Researcher: The target is the flagellar biosynthesis repressor FlbT: MQIHLKRGEKIYLNGAVVRVDRRTSLEFLNDVDFLLENHVIQAEEANTPLKQLYFVVQTMLIDPANSGITLELFKHLLCRTSDALDSRELLTALEGASRKVSEGRYFDALRLLRGAFGLEKQLMEARGANEGMAS

The starting nanobody, numbered sequentially along its chain, is: QVQLVESGGGLVQPGGSLRLSCAASGFHIVFHFMIWVRQAPGKGPEWIAYIFLTGSSNRDDSTKGRFTISRDNAKNTLYLQMTSLKPEDTALYYCARLKSWPDSEPKRGPGTQVTVSS

Here is the predicted structure of the unmutated complex.
Amino acid sequence: MQIHLKRGEKIYLNGAVVRVDRRTSLEFLNDVDFLLENHVIQAEEANTPLKQLYFVVQTMLIDPANSGITLELFKHLLCRTSDALDSRELLTALEGASRKVSEGRYFDALRLLRGAFGLEKQLMEARGANEGMAS
Amino acid sequence: QVQLVESGGGLVQPGGSLRLSCAASGFHIVFHFMIWVRQAPGKGPEWIAYIFLTGSSNRDDSTKGRFTISRDNAKNTLYLQMTSLKPEDTALYYCARLKSWPDSEPKRGPGTQVTVSS
Repeated sequence: MQIHLKRGEKIYLNGAVVRVDRRTSLEFLNDVDFLLENHVIQAEEANTPLKQLYFVVQTMLIDPANSGITLELFKHLLCRTSDALDSRELLTALEGASRKVSEGRYFDALRLLRGAFGLEKQLMEARGANEGMAS
Repeated sequence: QVQLVESGGGLVQPGGSLRLSCAASGFHIVFHFMIWVRQAPGKGPEWIAYIFLTGSSNRDDSTKGRFTISRDNAKNTLYLQMTSLKPEDTALYYCARLKSWPDSEPKRGPGTQVTVSS
């Protein structure tokens, strides 16, 4: 897979934040954890259960020295989110993300969570017609 | 210049209460995932409570019902109200901000010691 970076764009890769000073292409020859700046969710954007889970997994990727605390927090949030859901598709995505986190595969976990944001939005809009959301 | 400074710890008898404060500067705590963590001697760090946007939770195990996280957005200060304190609550308590991107800014404060002893 090739990644194209514009001048000044950043990528987090294996503990380093790298900024390119020119338009650059990277080719990953094996599976690696990385995070592009435009895939980062800021704290104020994490306003749904899945986005909160995404933010915590993102933190495990970018701050591995504290992954023990963050992993325990992830397990708590995952349990709360799973208990509040009755969507088979969302629960499958959460189970997949949990498995990837347990394997230390944080990029794959983030991808699974991001892929489920659309469905979460649909379900929250359907529930919003009846009552406010629990958060 | 991100900074977190805890206060309100001290020596307290079993059954007592303490209110810990975490004064934040250099960022607005309302926009961040904020947590209280404790670390007892010879043990790993343990998250106690978090507050994030409109949601918060306390850890359900030994601290359920005894510890309450809150914040005052006008003072940019995070609180941990502790009641019915037990000797096993003896630890260094610190507040932390979960990072949204790697940087050199502090992510936790130095902590405040809580000692529960008769």

Modeller: All structures and binding changes here are computational predictions, not observations.

Researcher: How does predicted affinity change with F52M, in the binder's CDR2?

Modeller: It holds steady. Phenylalanine rests against the target's Ala43, Ala46 and Gln52, while methionine meets Gln52 and Leu77. Polar links to target His76 and Glu72 disappear, yet another sizeable hydrophobic side chain seems an adequate substitute. The binder keeps Phe52.

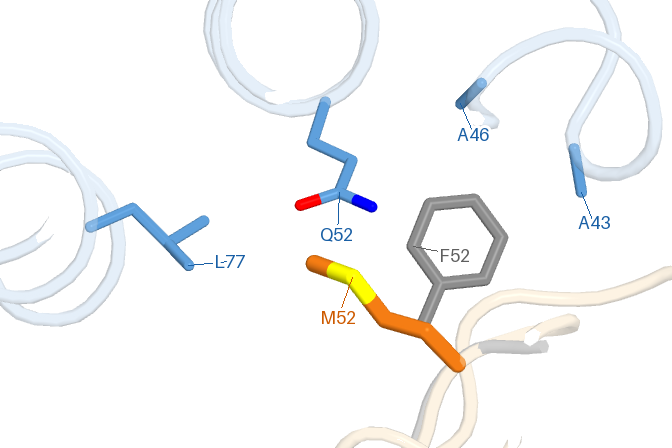
F52M beside Ala43, Ala46, Gln52 and Leu77, with the old side chain gray, the new one orange and target residues blue. The close-ups each come from a single predicted structure, whose polar contacts are dashed; some don't hold up in repeat predictions, and the text doesn't count them.

Researcher: What does Y50R, also in CDR2, do to the strength of the complex?

Modeller: It is predicted to weaken it, so tyrosine stays. Tyrosine lies along the target's helical Leu73, His76 and Leu77 and hydrogen-bonds to Arg80. The mutant cannot be placed reliably, but a positive charge may be unwelcome near those leucines and Arg80.

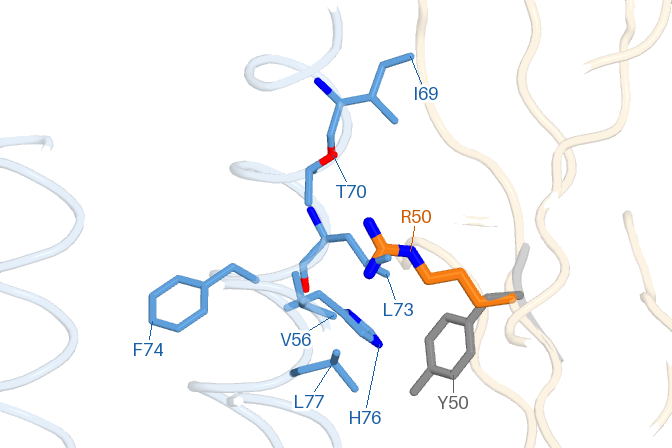
Y50R overlaid on the earlier pose, near target Leu73, His76 and Leu77.

Researcher: With I35R+L98D, in CDR1 and CDR3, would binding remain the same?

Modeller: No, it is expected to decrease, and neither is kept. Binder Ile35 grazes target Ile69 and Leu73, while binder Leu98 sits against Phe55 and Thr59. The mutant's placement is uncertain. Charges probably suit this largely nonpolar surface poorly, though neither replacement can be blamed alone.

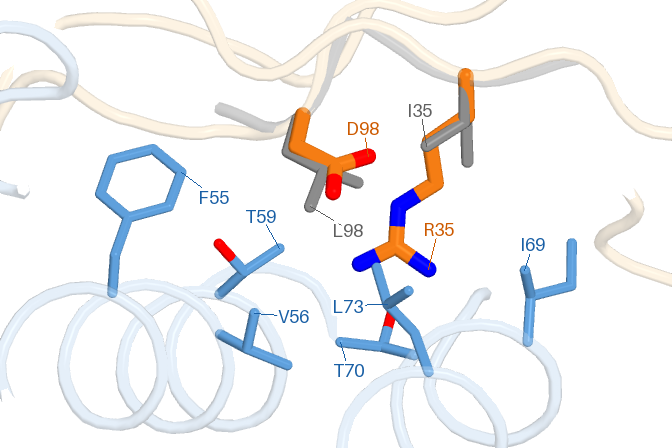
I35R+L98D overlaid on the earlier pose, near target Phe55, Thr59, Ile69 and Leu73.

Researcher: Describe the change in affinity from F33L in CDR1.

Modeller: Predicted affinity rises, making this the best design so far. Leucine retains target Phe55 and Leu73 but gives up Val56 and Leu77. Among other shifts, binder Lys99 gains target Ile62 and Asp63, while some contacts with His76 vanish. A smaller side chain may let the loops settle better.

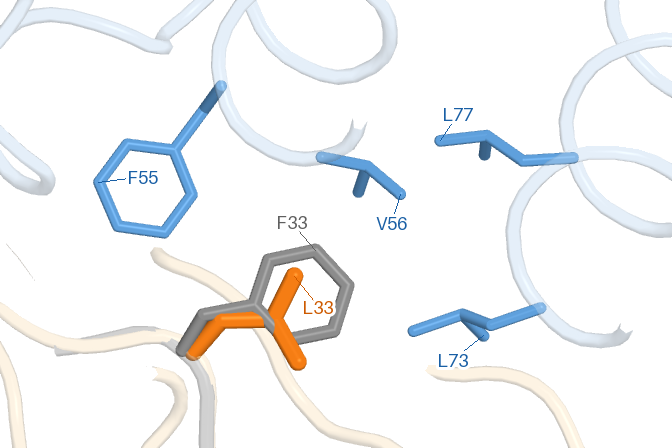
F33L with target Phe55, Val56, Leu73 and Leu77.

Researcher: What does L53H+K99P, in CDR2 and CDR3, do to the complex?

Modeller: It strengthens it greatly in the prediction, and both carry forward. Histidine contacts target Glu44, as leucine does. Proline loses lysine's hydrogen bond to the target's Ile62 backbone, but keeps the packing against Ile62 and Asp63 and the backbone hydrogen bond to Thr59, and now also nestles against Thr59. It may stiffen the loop helpfully, but the credit belongs to the pair.

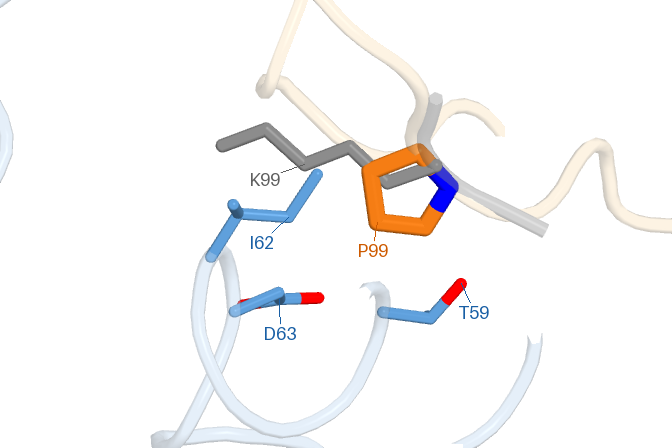
K99P with target Thr59, Ile62 and Asp63.

Researcher: If Y50S were the only further difference, would binding stay the same?

Modeller: No, modelled binding increases, and serine is kept. Of tyrosine's target partners, Leu73, His76, Leu77 and Arg80, it retains just Leu73, while the binder's framework Trp47 gains a backbone hydrogen bond to target Glu72. Less bulk perhaps lets the framework sit better against this helix.

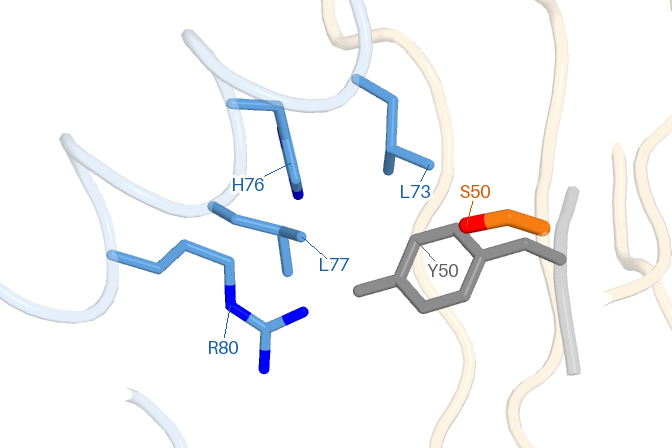
Y50S with target Leu73, His76, Leu77 and Arg80.

Researcher: How does affinity respond to the reversal L33F?

Modeller: Predicted affinity falls, so leucine remains. Either side chain meets target Phe55, but with phenylalanine, binder Phe52 loses target Ala46. The larger ring may crowd its neighbour.

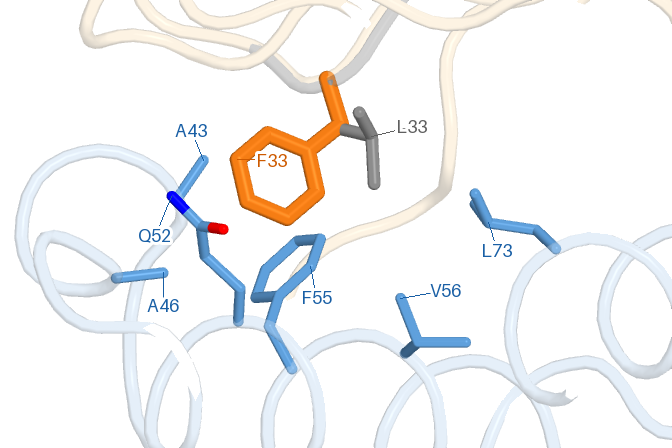
L33F with target Ala46, Gln52, Phe55 and Leu73.

Researcher: What does P102M, in CDR3, do to the complex?

Modeller: It weakens the modelled complex and is dropped. Proline only brushes target Val17, whereas methionine reaches Gln42. That new contact doesn't explain the decline; proline may matter for loop shape.

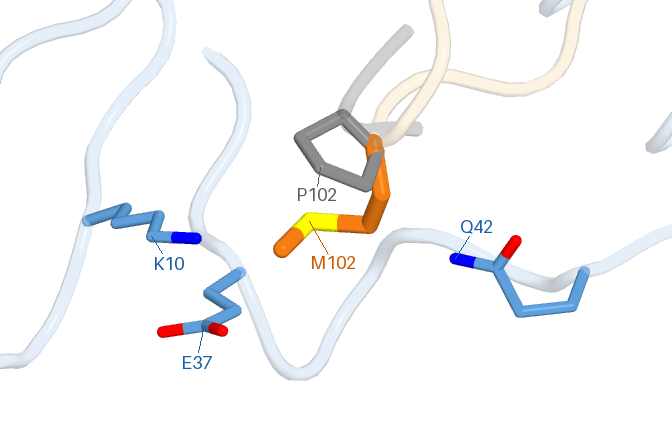
P102M with target Lys10, Glu37 and Gln42.

Researcher: Would binding remain the same with R59Y in CDR2?

Modeller: Yes, it is predicted to be about the same. Arginine by now just skims target His76. The mutant forms a backbone hydrogen bond with that residue, apparently to little benefit, and the binder keeps Arg59.

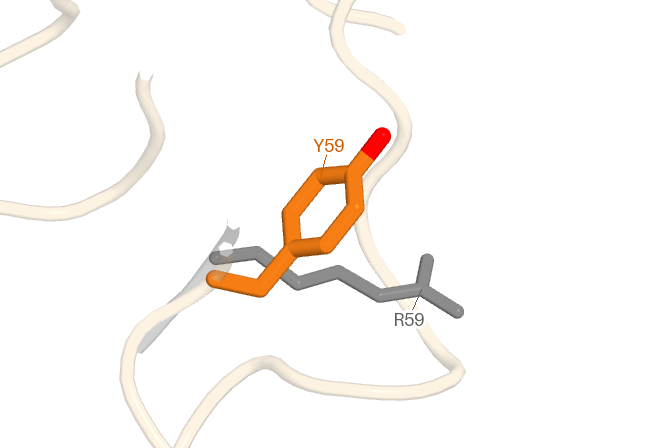
R59Y, with no target residue close enough to be drawn.

Researcher: Describe the effect of H53R+L98H on affinity.

Modeller: Predicted affinity falls sharply, and both are discarded. Arginine preserves the contact with target Glu44, while binder His98 keeps target Thr59 and adds Thr70. Binder Trp101 trades target Ile11 and Leu35 for Ile62. A polar ring may unsettle CDR3, but the arginine could also be responsible.

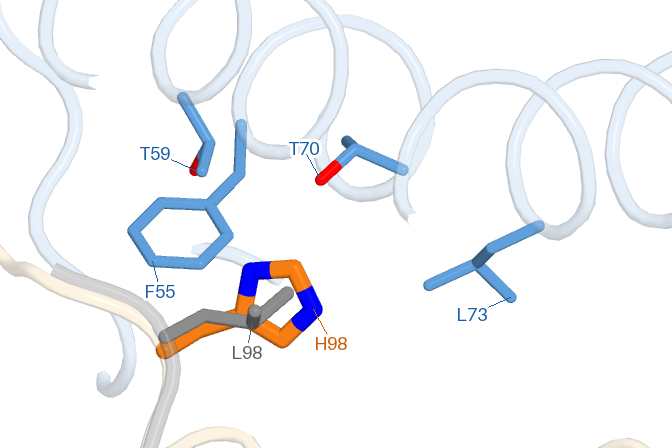
L98H with target Phe55, Thr59, Thr70 and Leu73.

Researcher: What does W101L, in CDR3, do to the strength of the complex?

Modeller: Nothing notable is predicted, so tryptophan stays. It spans the target's strand residues Lys10, Ile11, Tyr12 and Val17, plus Leu35, Glu37 and Val40. Leucine keeps Tyr12, Leu35, Val40 and the backbone hydrogen bond to Gln42, and adds Ile62. New hydrogen bonds from binder Ser100 to target Gln58 and the Ile41 backbone may offset the smaller footprint.

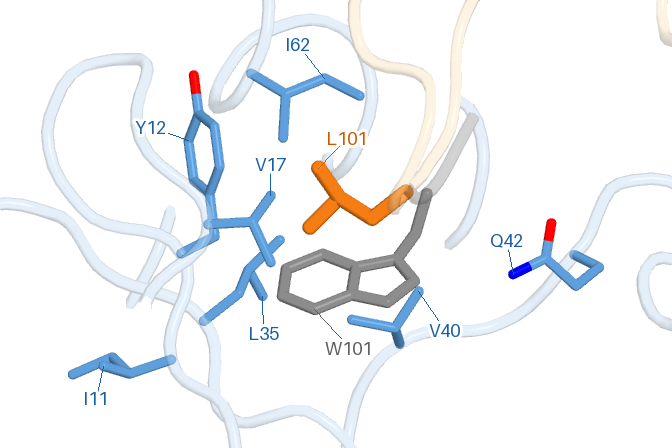
W101L with target Tyr12, Val17, Leu35, Val40 and Ile62.

Researcher: If L98V were the only difference from the best design so far, would binding hold?

Modeller: Yes, computed binding is much the same, and leucine is retained. Both lean on target Thr59, suggesting that a shorter aliphatic side chain suffices.

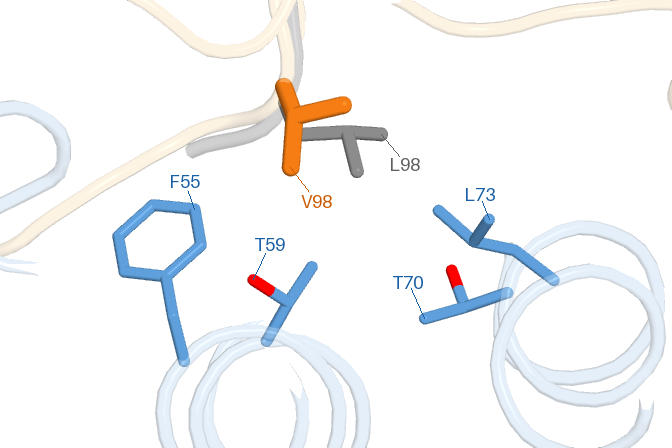
L98V with target Phe55, Thr59, Thr70 and Leu73.

Researcher: How does affinity change with S100L in CDR3?

Modeller: Predicted affinity drops, so serine stays. It fits against target Phe55, whereas leucine loses that contact and only grazes Gln42 and Ala43. There may be too little room for a larger residue.

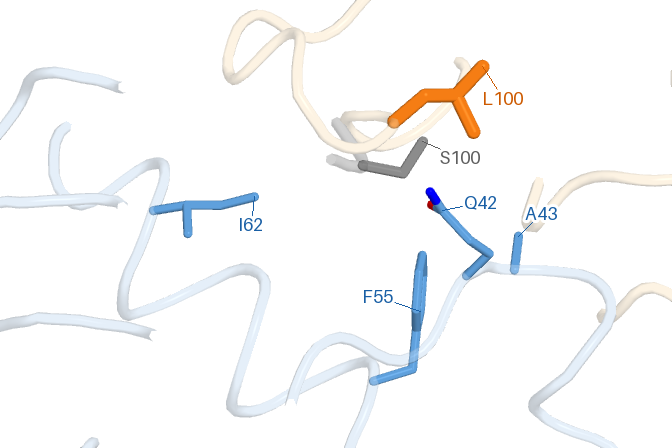
S100L with target Gln42, Ala43, Phe55 and Ile62.

Researcher: What does H53N do to the complex?

Modeller: It is expected to weaken it, and histidine remains. Both residues contact target Glu44, so the contacts leave the difference unexplained.

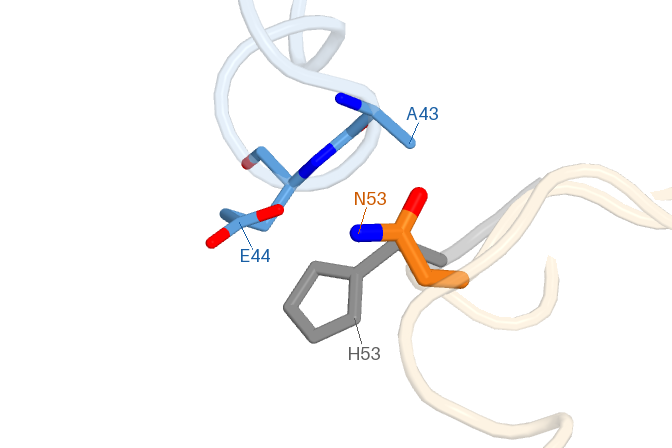
H53N with target Ala43 and Glu44.

Researcher: Would binding remain the same with F52S?

Modeller: No, predicted binding decreases steeply, so phenylalanine is kept. Its ring bridges target Ala46, Gln52 and Leu77, while serine scarcely reaches Gln52. Binder Leu33 regains target Leu73, but that seemingly cannot replace the lost hydrophobic bulk, which methionine does supply.

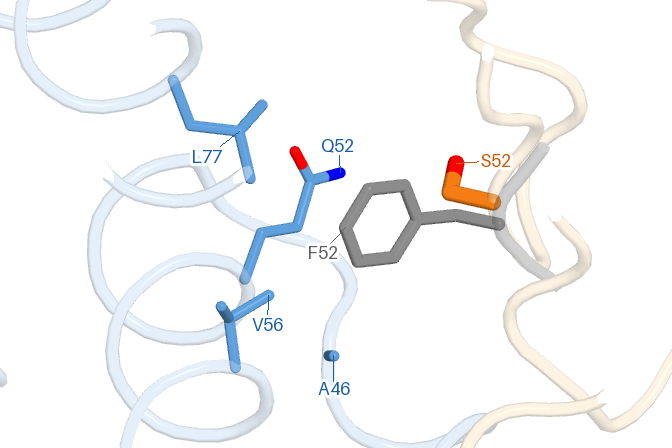
F52S with target Ala46, Gln52, Val56 and Leu77.

Researcher: Describe the change in affinity from F31Y+S56T, in CDR1 and CDR2.

Modeller: Predicted affinity holds steady, and neither is adopted. Either ring at binder position 31 just brushes target Ala43 and Glu44. Threonine, like serine, skims target Gln52, and also lightly touches Arg80. Both positions appear peripheral.

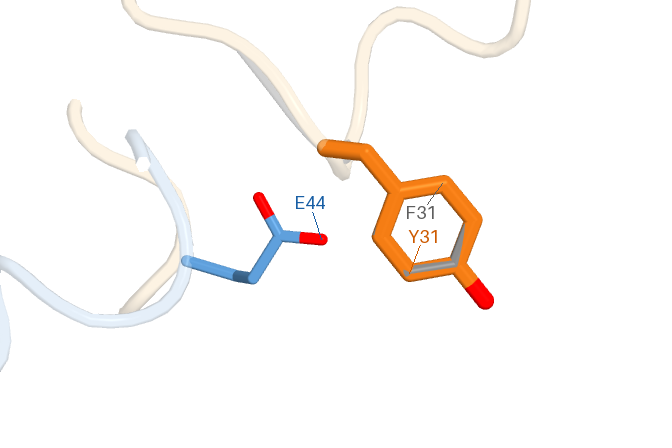
F31Y with target Glu44.

Researcher: Which design ranks best overall?

Modeller: The one carrying F33L+Y50S+L53H+K99P, which has a confidently modelled interface and is predicted to bind far better than the start: QVQLVESGGGLVQPGGSLRLSCAASGFHIVFHLMIWVRQAPGKGPEWIASIFHTGSSNRDDSTKGRFTISRDNAKNTLYLQMTSLKPEDTALYYCARLPSWPDSEPKRGPGTQVTVSS

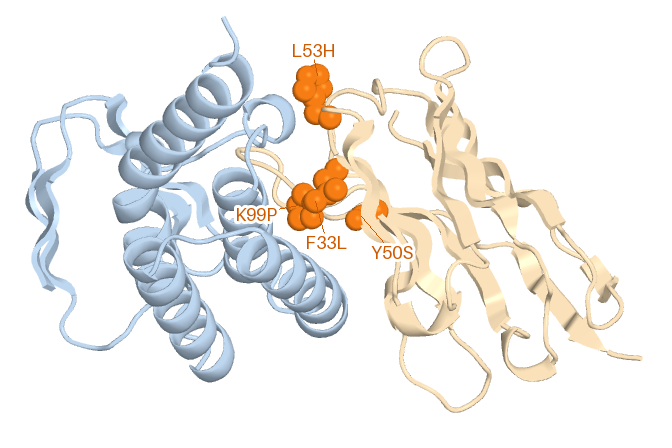
The whole final complex, with the target pale blue, the binder pale orange and side chains differing from the start as orange spheres.

Researcher: What does this target want from a binder?

Modeller: The predictions favor well-fitted, mostly nonpolar packing against its helices. On the binder, that means hydrophobic bulk at 52, leucine over phenylalanine at 33, small serines at 50 and 100, and leucine or valine at 98. They favor His53 and Pro99 together, with histidine also preferred to asparagine, and proline over methionine at 102.

Tryptophan or leucine at binder position 101 covers the target patch around Tyr12, Leu35 and Val40. The framework's Val37, Pro45 and Trp47 all meet target Ile69, though no mutant tests them.

The predictions discourage serine at 52, arginine at 50 and extra bulk at 33 or 100. Charged or polar residues at 35 and 98 also look risky, but that evidence comes only from paired replacements.